Nanobody substitutions against an ATP-cone domain-containing protein

The target was an ATP-cone domain-containing protein from Candidatus Woesebacteria.

Target sequence: MGILRVKKKDGSEEDFDKGKITAGVIKSGASEEEAEKVVQEVEIWANTVEGGVVSTDEIAAKVVESLLGVNLKASTSFEEYRKTKTSESN

Starting nanobody, numbered sequentially along the chain: QVQLQESGGGLVQAGGSLRLSCAASGNVDSIRVMGWYRQAPGKEREFVAAIARSGRTKYADSVKGRFTISRDNAKNTVYLQMNSLKPEDTAVYYCASLGGEYWGQGTQVTVSS

This is the structural model for those sequences.
């Protein structure tokens, strides 16, 4: 439809960037092939969202769900990283 | 904060069935994926099954076809239906959020031959 935008936690927006999702998924322990599948699912879902804006939290939830289907260890690591970062921030 | 409480454990003969429940309370919206893990004496805790809010599931190979995870979002409860139980399934079963932030206290499942 239109250009996808991502609304960050601070309220700012940026263009949807598949590379950021790919990098985060690979850091969690997924292979490149697995990361491509996850990114494809996330992008297809994001393009169904009316208005063309998705939040970083919605993206993270979709990434975890997609990873659960292809690489459990990476899905677990992805959630551990995000939870640890939240705890440190208080 | 989230509290997780398991129920439904017990003693059952091989080939039998049990249904475990995990009720979540508190800030339950913070949990994206709920799962079951188990730990037998002297062994490491291992993954059993998980379910996302959307209903997408994942199973350990050792339980596929025998165990079914489901969720009731209105009750904030996740279930593990365990069929065709084997002595090797004997363990303490834990409900947890994926990533390990919240854990229940565990419920014992004992499968006798």
């Amino acid at each position: 439809m239109g250009i996808l935008r991502v609304k960050k936690k601070d309220g700012s927006e940026e263009d949807f960037d598949k590379g950021k999702i790919t990098a985060g998924v690979i850091k969690s322990g997924a292979s490149e092939e697995e990361a491509e599948k996850v990114v494809q699912e996330v992008e297809i879902w994001a393009n169904t969202v009316e208005g063309g804006v998705v939040s970083t939290d919605e993206i993270a939830a979709k990434v975890v769900e997609s990873l659960l289907g292809v690489n459990l260890k990476a899905s677990t690591s992805f959630e551990e990283y995000r939870k640890t970062k939240t705890s440190e921030s208080n | 904060q989230v509290q997780l409480q398991e129920s439904g454990g017990g003693l059952v003969q091989a080939g039998g069935s049990l249904r475990l429940s995990c009720a979540a309370s508190g800030n339950v919206d913070s949990i994206r994926v709920m799962g079951w893990y188990r730990q037998a004496p002297g062994k490491e805790r291992e993954f059993v099954a998980a379910i996302a809010r959307s209903g997408r599931t994942k199973y350990a190979d050792s339980v596929k076809g025998r165990f079914t995870i489901s969720r009731d979002n209105a009750k904030n409860t996740v279930y593990l239906q365990m069929n065709s139980l084997k002595p090797e399934d004997t363990a303490v079963y834990y409900c947890a959020s994926l990533g390990g932030e919240y854990w229940g206290q565990g419920t014992q499942v004992t499968v006798s031959s």

All structures and effects on binding described here were predicted by computation, and none was measured.

1. A52T with G99R made the modelled interaction far weaker, and the starting design remained the incumbent. Binder Ala52 in CDR2 had grazed target Glu65 and Leu68, while Gly99 in CDR3 had lain just within reach of target Thr76, Glu79 and Glu80. The variant could not be placed reliably on the target. An arginine might seem suited to those nearby glutamates, but either enlarged residue may have lacked room.

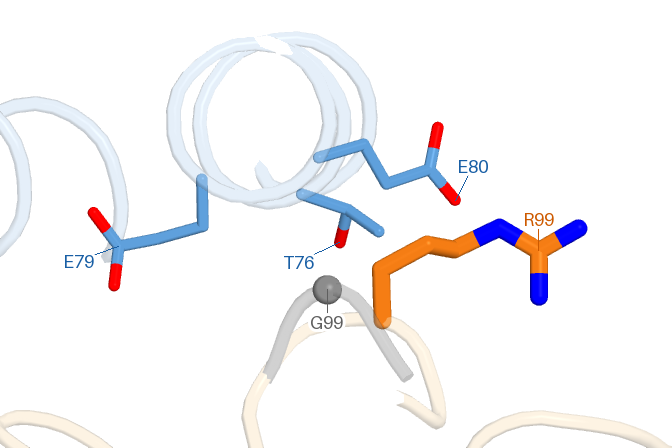
G99R is shown near target Thr76, Glu79 and Glu80 with the variant laid onto the earlier pose, the old side chain in gray, the new one in orange and target residues in blue. Each close-up shows one of several predicted models, with close polar atoms joined by dashes; a bond that most other predictions lack is treated as absent in the text.

2. S30Q left computed binding about the same and was not kept. The backbone of Ser30, in the binder's CDR1, had made a hydrogen bond to target Lys83. Gln30 found no steady partner, while binder Ala52 settled against target Glu65. The lost bond may have been worth little, or the new packing may have offset it.

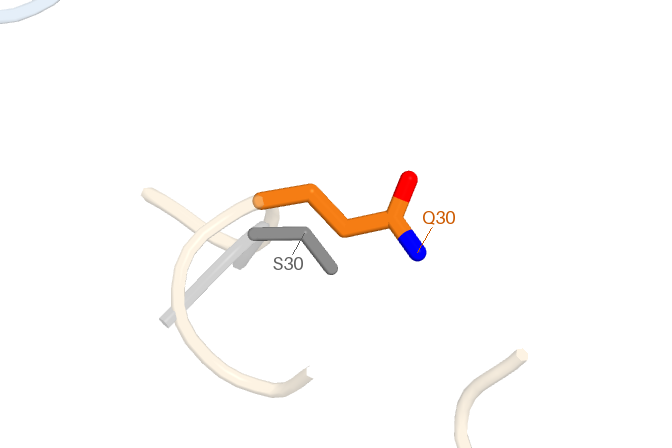
S30Q is shown with no target residue close enough to be drawn.

3. S30N was predicted to be harmless but no real help, so Ser30 stayed. Asn30 lost the backbone bond to target Lys83 and only brushed target Arg82, and binder Ala52 again rested against target Glu65. Position 30 appeared to tolerate different polar side chains.

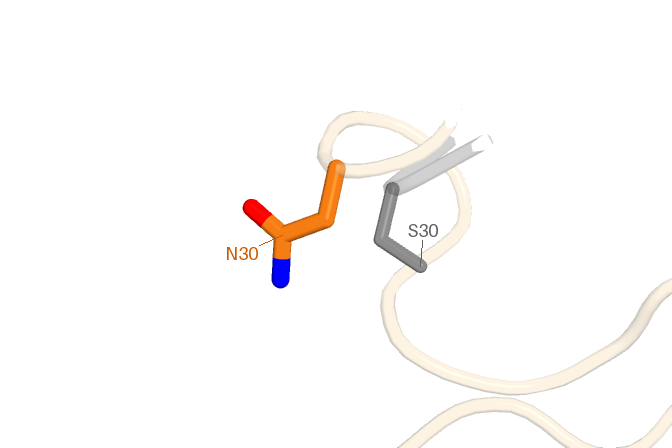
S30N is shown without target residues, none being near enough to draw.

4. G99Y and E101K together were computed to be highly unfavorable and were discarded. Glu101 in the binder's CDR3 had lain against target Lys83 and formed a salt bridge with it, and the variant gave no dependable pose. Lysine would put like charges together there, while tyrosine would add a large ring where Gly99 had skirted a target helix. Either could have caused the drop.

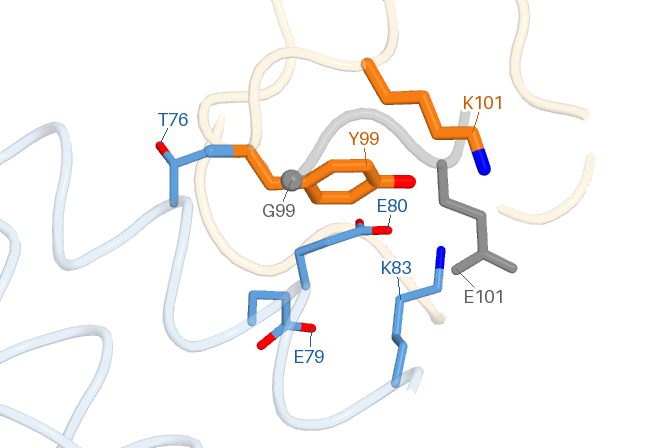
G99Y and E101K are shown with target Thr76, Glu79, Glu80 and Lys83.

5. R32F made the modelled interaction stronger, and this variant became the incumbent. Arg32 in CDR1 had covered target Ala60 and Ala61 and formed a salt bridge with Glu79, but its charge also sat near the target's Arg82 and Lys83. Phe32 kept the alanine contacts and packed against Arg82, and binder Ala52 gained packing with target Glu65. A neutral ring probably suited this small nonpolar patch and relieved enough repulsion to outweigh the lost salt bridge.

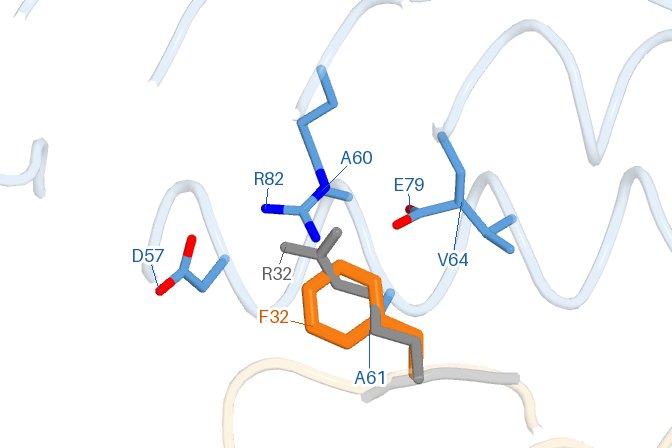
R32F is shown with target Asp57, Ala60, Ala61, Val64, Glu79 and Arg82.

6. With R56S and E101L, computed binding went down sharply, and the incumbent stood. Arg56 in CDR2 had formed a salt bridge with target Glu41, lain along target Glu65 and hydrogen-bonded to that residue's backbone. Binder Glu101 had paired with target Lys83. No reliable complex emerged, plausibly because neither serine nor leucine could preserve those charge pairs.

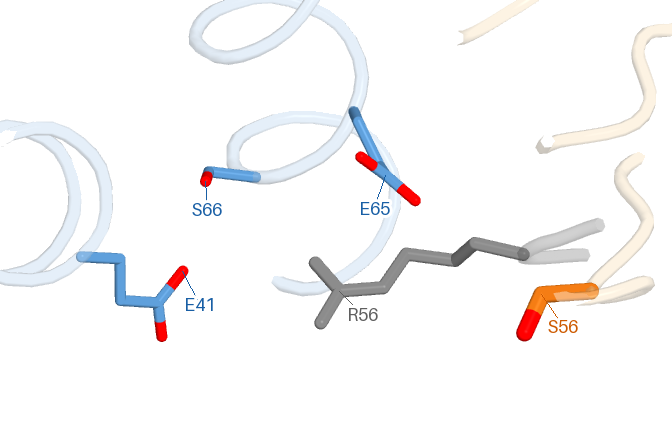
R56S is shown with target Glu41, Glu65 and Ser66.

7. The variant carrying I31L and F32Y was inferior by the score and was set aside. Binder position 31 had no steady target contact with either side chain. Tyr32 retained the ring's contacts with target Ala60, Ala61 and Arg82 and added a hydrogen bond to the backbone of target Asp57, while binder Val33 gained contact with target Leu68. These contacts did not explain the decline. Partial burial of the hydroxyl, or a change in the loop caused by Leu31, may have carried a cost.

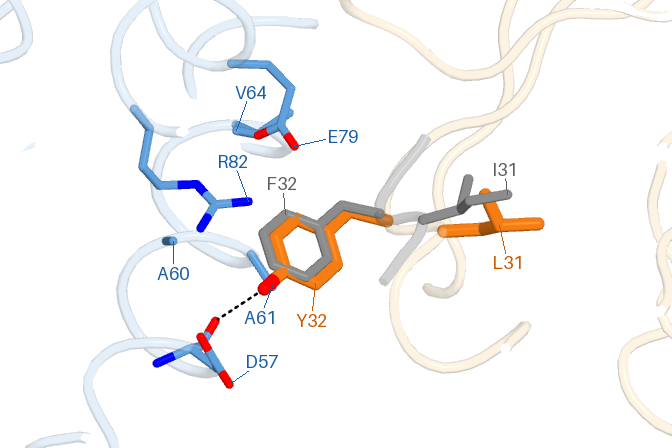
F32Y and I31L are shown with target Asp57, Ala60, Ala61, Val64, Glu79 and Arg82.

8. A52I with R56K was predicted to be very harmful, and neither was carried forward. Both original CDR2 residues had rested on target Glu65, and the variant had no trustworthy pose. Isoleucine may have crowded that spot. Lysine kept the positive charge, but with less reach and fewer hydrogen-bond donors than arginine, it may have been unable to engage both target Glu41 and Glu65.

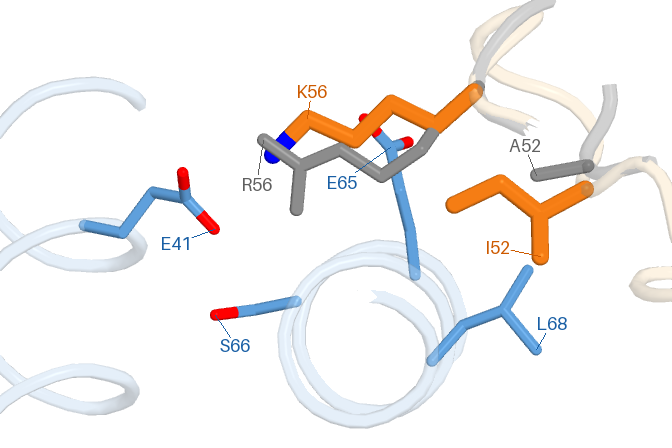
R56K and A52I are shown with the variant laid onto the earlier pose, beside target Glu41, Glu65, Ser66 and Leu68.

9. After R56Q and K58G, the modelled interaction became much weaker, leaving the incumbent in place. Binder Gln56 lay against target Glu65 and Leu68 but made neither the salt bridge to Glu41 nor the bond to the Glu65 backbone. Binder Lys58 had packed against target Leu68, which Gly58 hardly reached, and binder Ala50 lost its contact with the same leucine. The loss of a charge pair and of nonpolar cover could both have contributed.

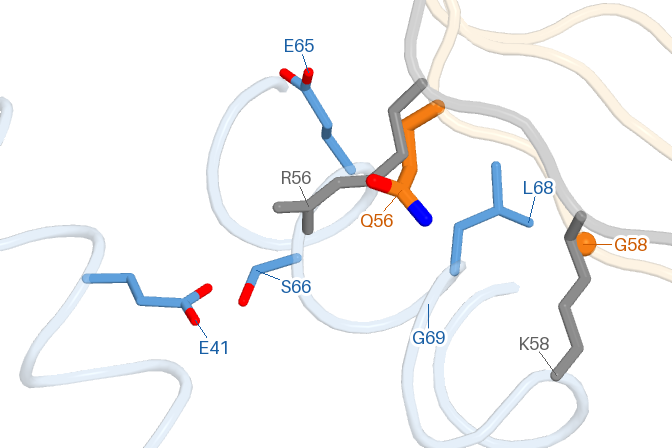
R56Q and K58G are shown with target Glu41, Glu65, Ser66, Leu68 and Gly69.

10. F32Y combined with G99L was far inferior by the score and was dropped. The variant could not be positioned with confidence, so its contacts were unknown. Binder Tyr32 had still occupied the patch at target Ala60 and Ala61 in variant 7. That cast more suspicion on replacing binder Gly99 beside target Thr76, Glu79 and Glu80, although the leucine was not tested alone.

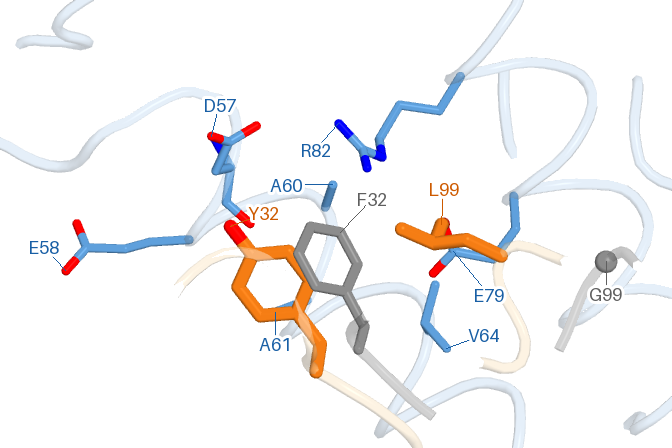
F32Y and G99L are shown with target Asp57, Glu58, Ala60, Ala61, Val64, Glu79 and Arg82.

11. S30L and F32S sent computed binding steeply down, and the incumbent was retained. Binder Leu30 preserved the backbone bond to target Lys83. Ser32 only skimmed target Ala61 and Val64, whereas phenylalanine had covered Ala60, Ala61 and Arg82, and binder Ala50 also came away from target Leu68. Removal of the ring was the likelier cause, since serine offers little surface for packing.

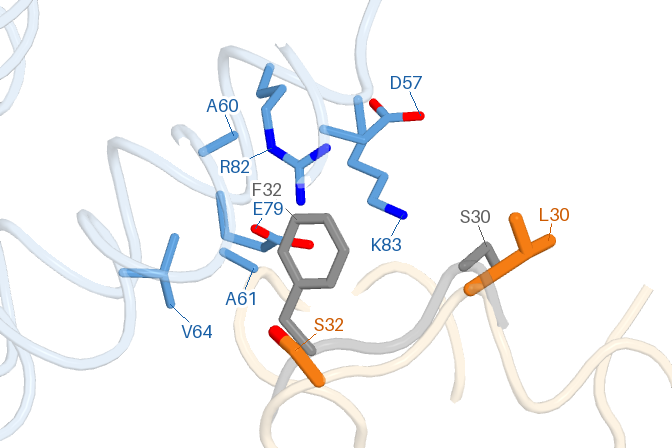
F32S and S30L are shown with target Asp57, Ala60, Ala61, Val64, Glu79, Arg82 and Lys83.

12. S30T with S54A was computed to be roughly neutral and was not adopted. Binder Thr30 kept the backbone bond to target Lys83. In CDR2, Ala54 gave up the serine's hydrogen bond to target Glu65, and Arg56 lost its bond to the Glu65 backbone. Neither bond seemed essential, unless the threonine compensated in some way.

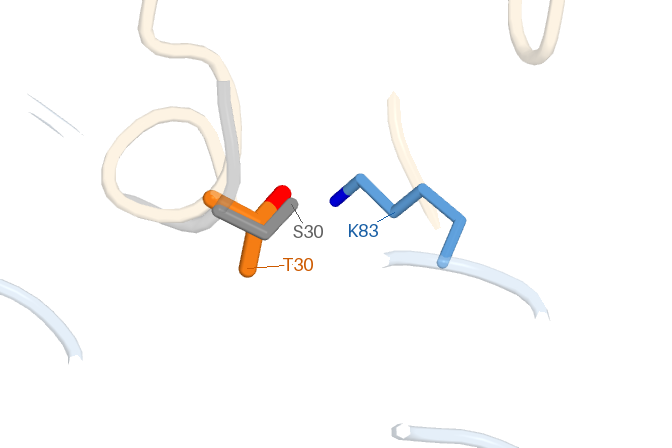
S30T is shown with target Lys83.

13. A50L plus A52Y weakened the modelled interaction greatly, so both alanines stayed. In the binder's CDR2, Ala50 had sat against target Leu68 and Ala52 against target Glu65. With the larger residues, no convincing pose was found. The methyl groups probably already filled the space available against the target helix, leaving too little for one or both replacements.

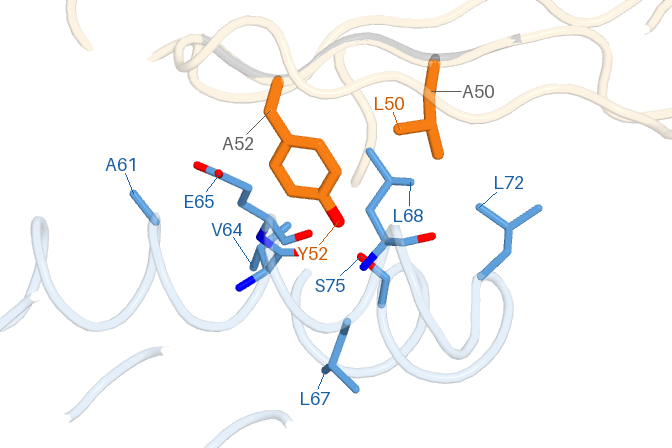
A52Y and A50L are shown with the variant laid onto the earlier pose, among target Ala61, Val64, Glu65, Leu67, Leu68, Leu72 and Ser75.

14. R56Q paired with L98V was predicted to be severely harmful and was rejected. Leu98 in CDR3 had packed against target Ser75 and Thr76, and binder Arg56 had paired with target Glu41. The variant's placement was uncertain. The shorter valine may have loosened one part of the interface while the uncharged glutamine loosened another.

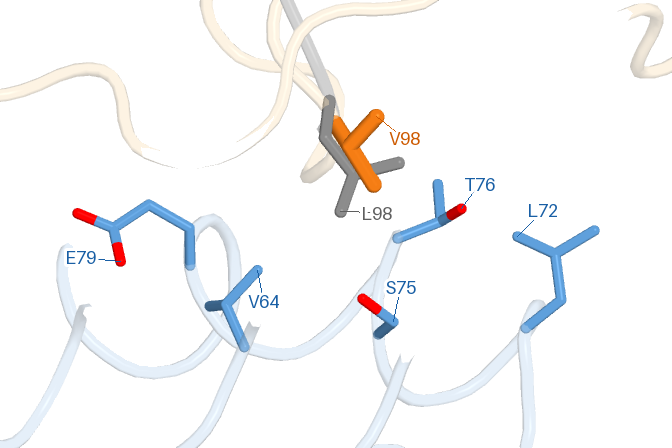
L98V is shown with target Val64, Leu72, Ser75, Thr76 and Glu79.

15. R56Q alone lowered computed binding, and Arg56 was kept. Binder Gln56 still lay on target Glu65 but lost the bond to its backbone and the salt bridge to target Glu41, while binder Val33 gained contact with target Leu68. Because variant 12 had shed the same backbone bond without evident cost, the salt bridge was probably the important loss. The decline was milder than in variants 9 and 14, suggesting that K58G and L98V had each added harm alongside R56Q.

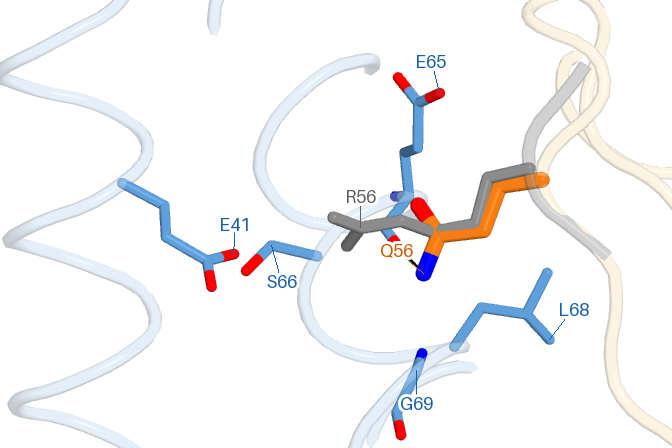
R56Q is shown with target Glu41, Glu65, Ser66, Leu68 and Gly69.

16. S30Q together with S54W was computed to be favorable, and both entered the incumbent. Binder Gln30 kept the backbone bond to target Lys83. Where Ser54 had offered a hydrogen bond to target Glu65, Trp54 spread across target Trp45, Ala61, Lys62 and Glu65. The backbones of binder Trp54, Gly55 and Arg56 now bonded to Glu65, although Arg56 lost its bond to that residue's backbone, and binder Val33 gained packing against target Val64. Since S30Q had changed little in the starting design, the broad indole ring was the likelier source of the gain, but it was not tested alone.

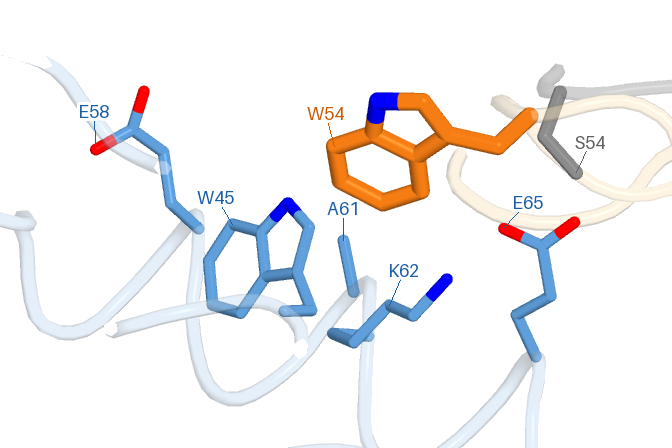
S54W is shown with target Trp45, Glu58, Ala61, Lys62 and Glu65.

17. With V28T and K58R, computed binding went up, and the variant replaced the incumbent. Binder position 28 made no steady target contact before or after. Arg58 preserved the lysine's packing against target Leu68 and added a hydrogen bond to its backbone, while binder Gln30 gained bonds to target Asp57 and Arg82. The arginine may have helped directly, or Thr28 may have adjusted CDR1, and the two effects could not be separated.

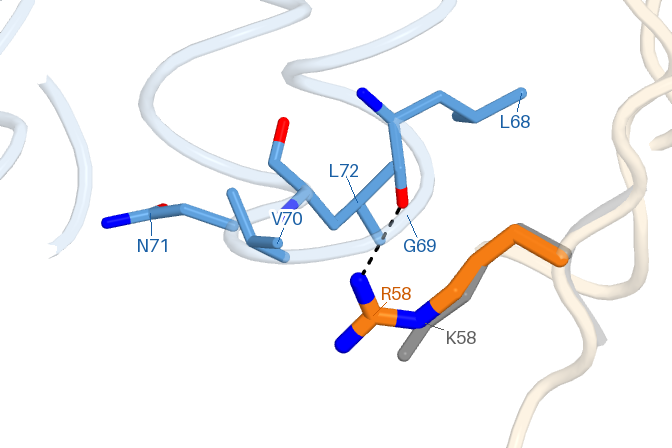
K58R is shown with target Leu68, Gly69, Val70, Asn71 and Leu72.

The best design overall was variant 17, carrying V28T, S30Q, R32F, S54W and K58R. It was far superior to the start by the score, and its interface was predicted with confidence.

Final sequence: QVQLQESGGGLVQAGGSLRLSCAASGNTDQIFVMGWYRQAPGKEREFVAAIARWGRTRYADSVKGRFTISRDNAKNTVYLQMNSLKPEDTAVYYCASLGGEYWGQGTQVTVSS

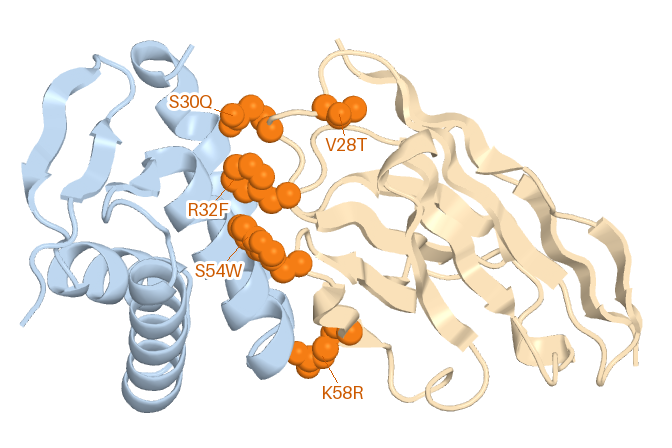
The whole final complex is shown with the target in pale blue, the binder in pale orange and the side chains that differ from the start as orange spheres.

On this largely helical site, the predictions favored aromatic packing supported by well-placed charges. They preferred phenylalanine at binder position 32, over target Ala60, Ala61, Val64 and Arg82, and arginine at 56, paired with target Glu41; single substitutions supported both. Paired substitutions pointed to tryptophan at 54, reaching target Trp45 and Lys62, and arginine at 58, against target Leu68. The favored design also kept binder Leu98 against target Ser75 and Thr76, and binder Glu101 opposite target Lys83. Binder Val33 and Phe47 covered target Val64 and Leu72, respectively, but were never varied. Position 30 accepted several polar residues, with glutamine ultimately bonding to target Asp57 and Arg82.

The predictions disfavored removing the charge at binder position 56. They also went against variants that enlarged Ala50, Ala52 or Gly99, shrank the side chains at 32, 58 or 98, put tyrosine at 32, or replaced Glu101, although each of those changes was tested only alongside another.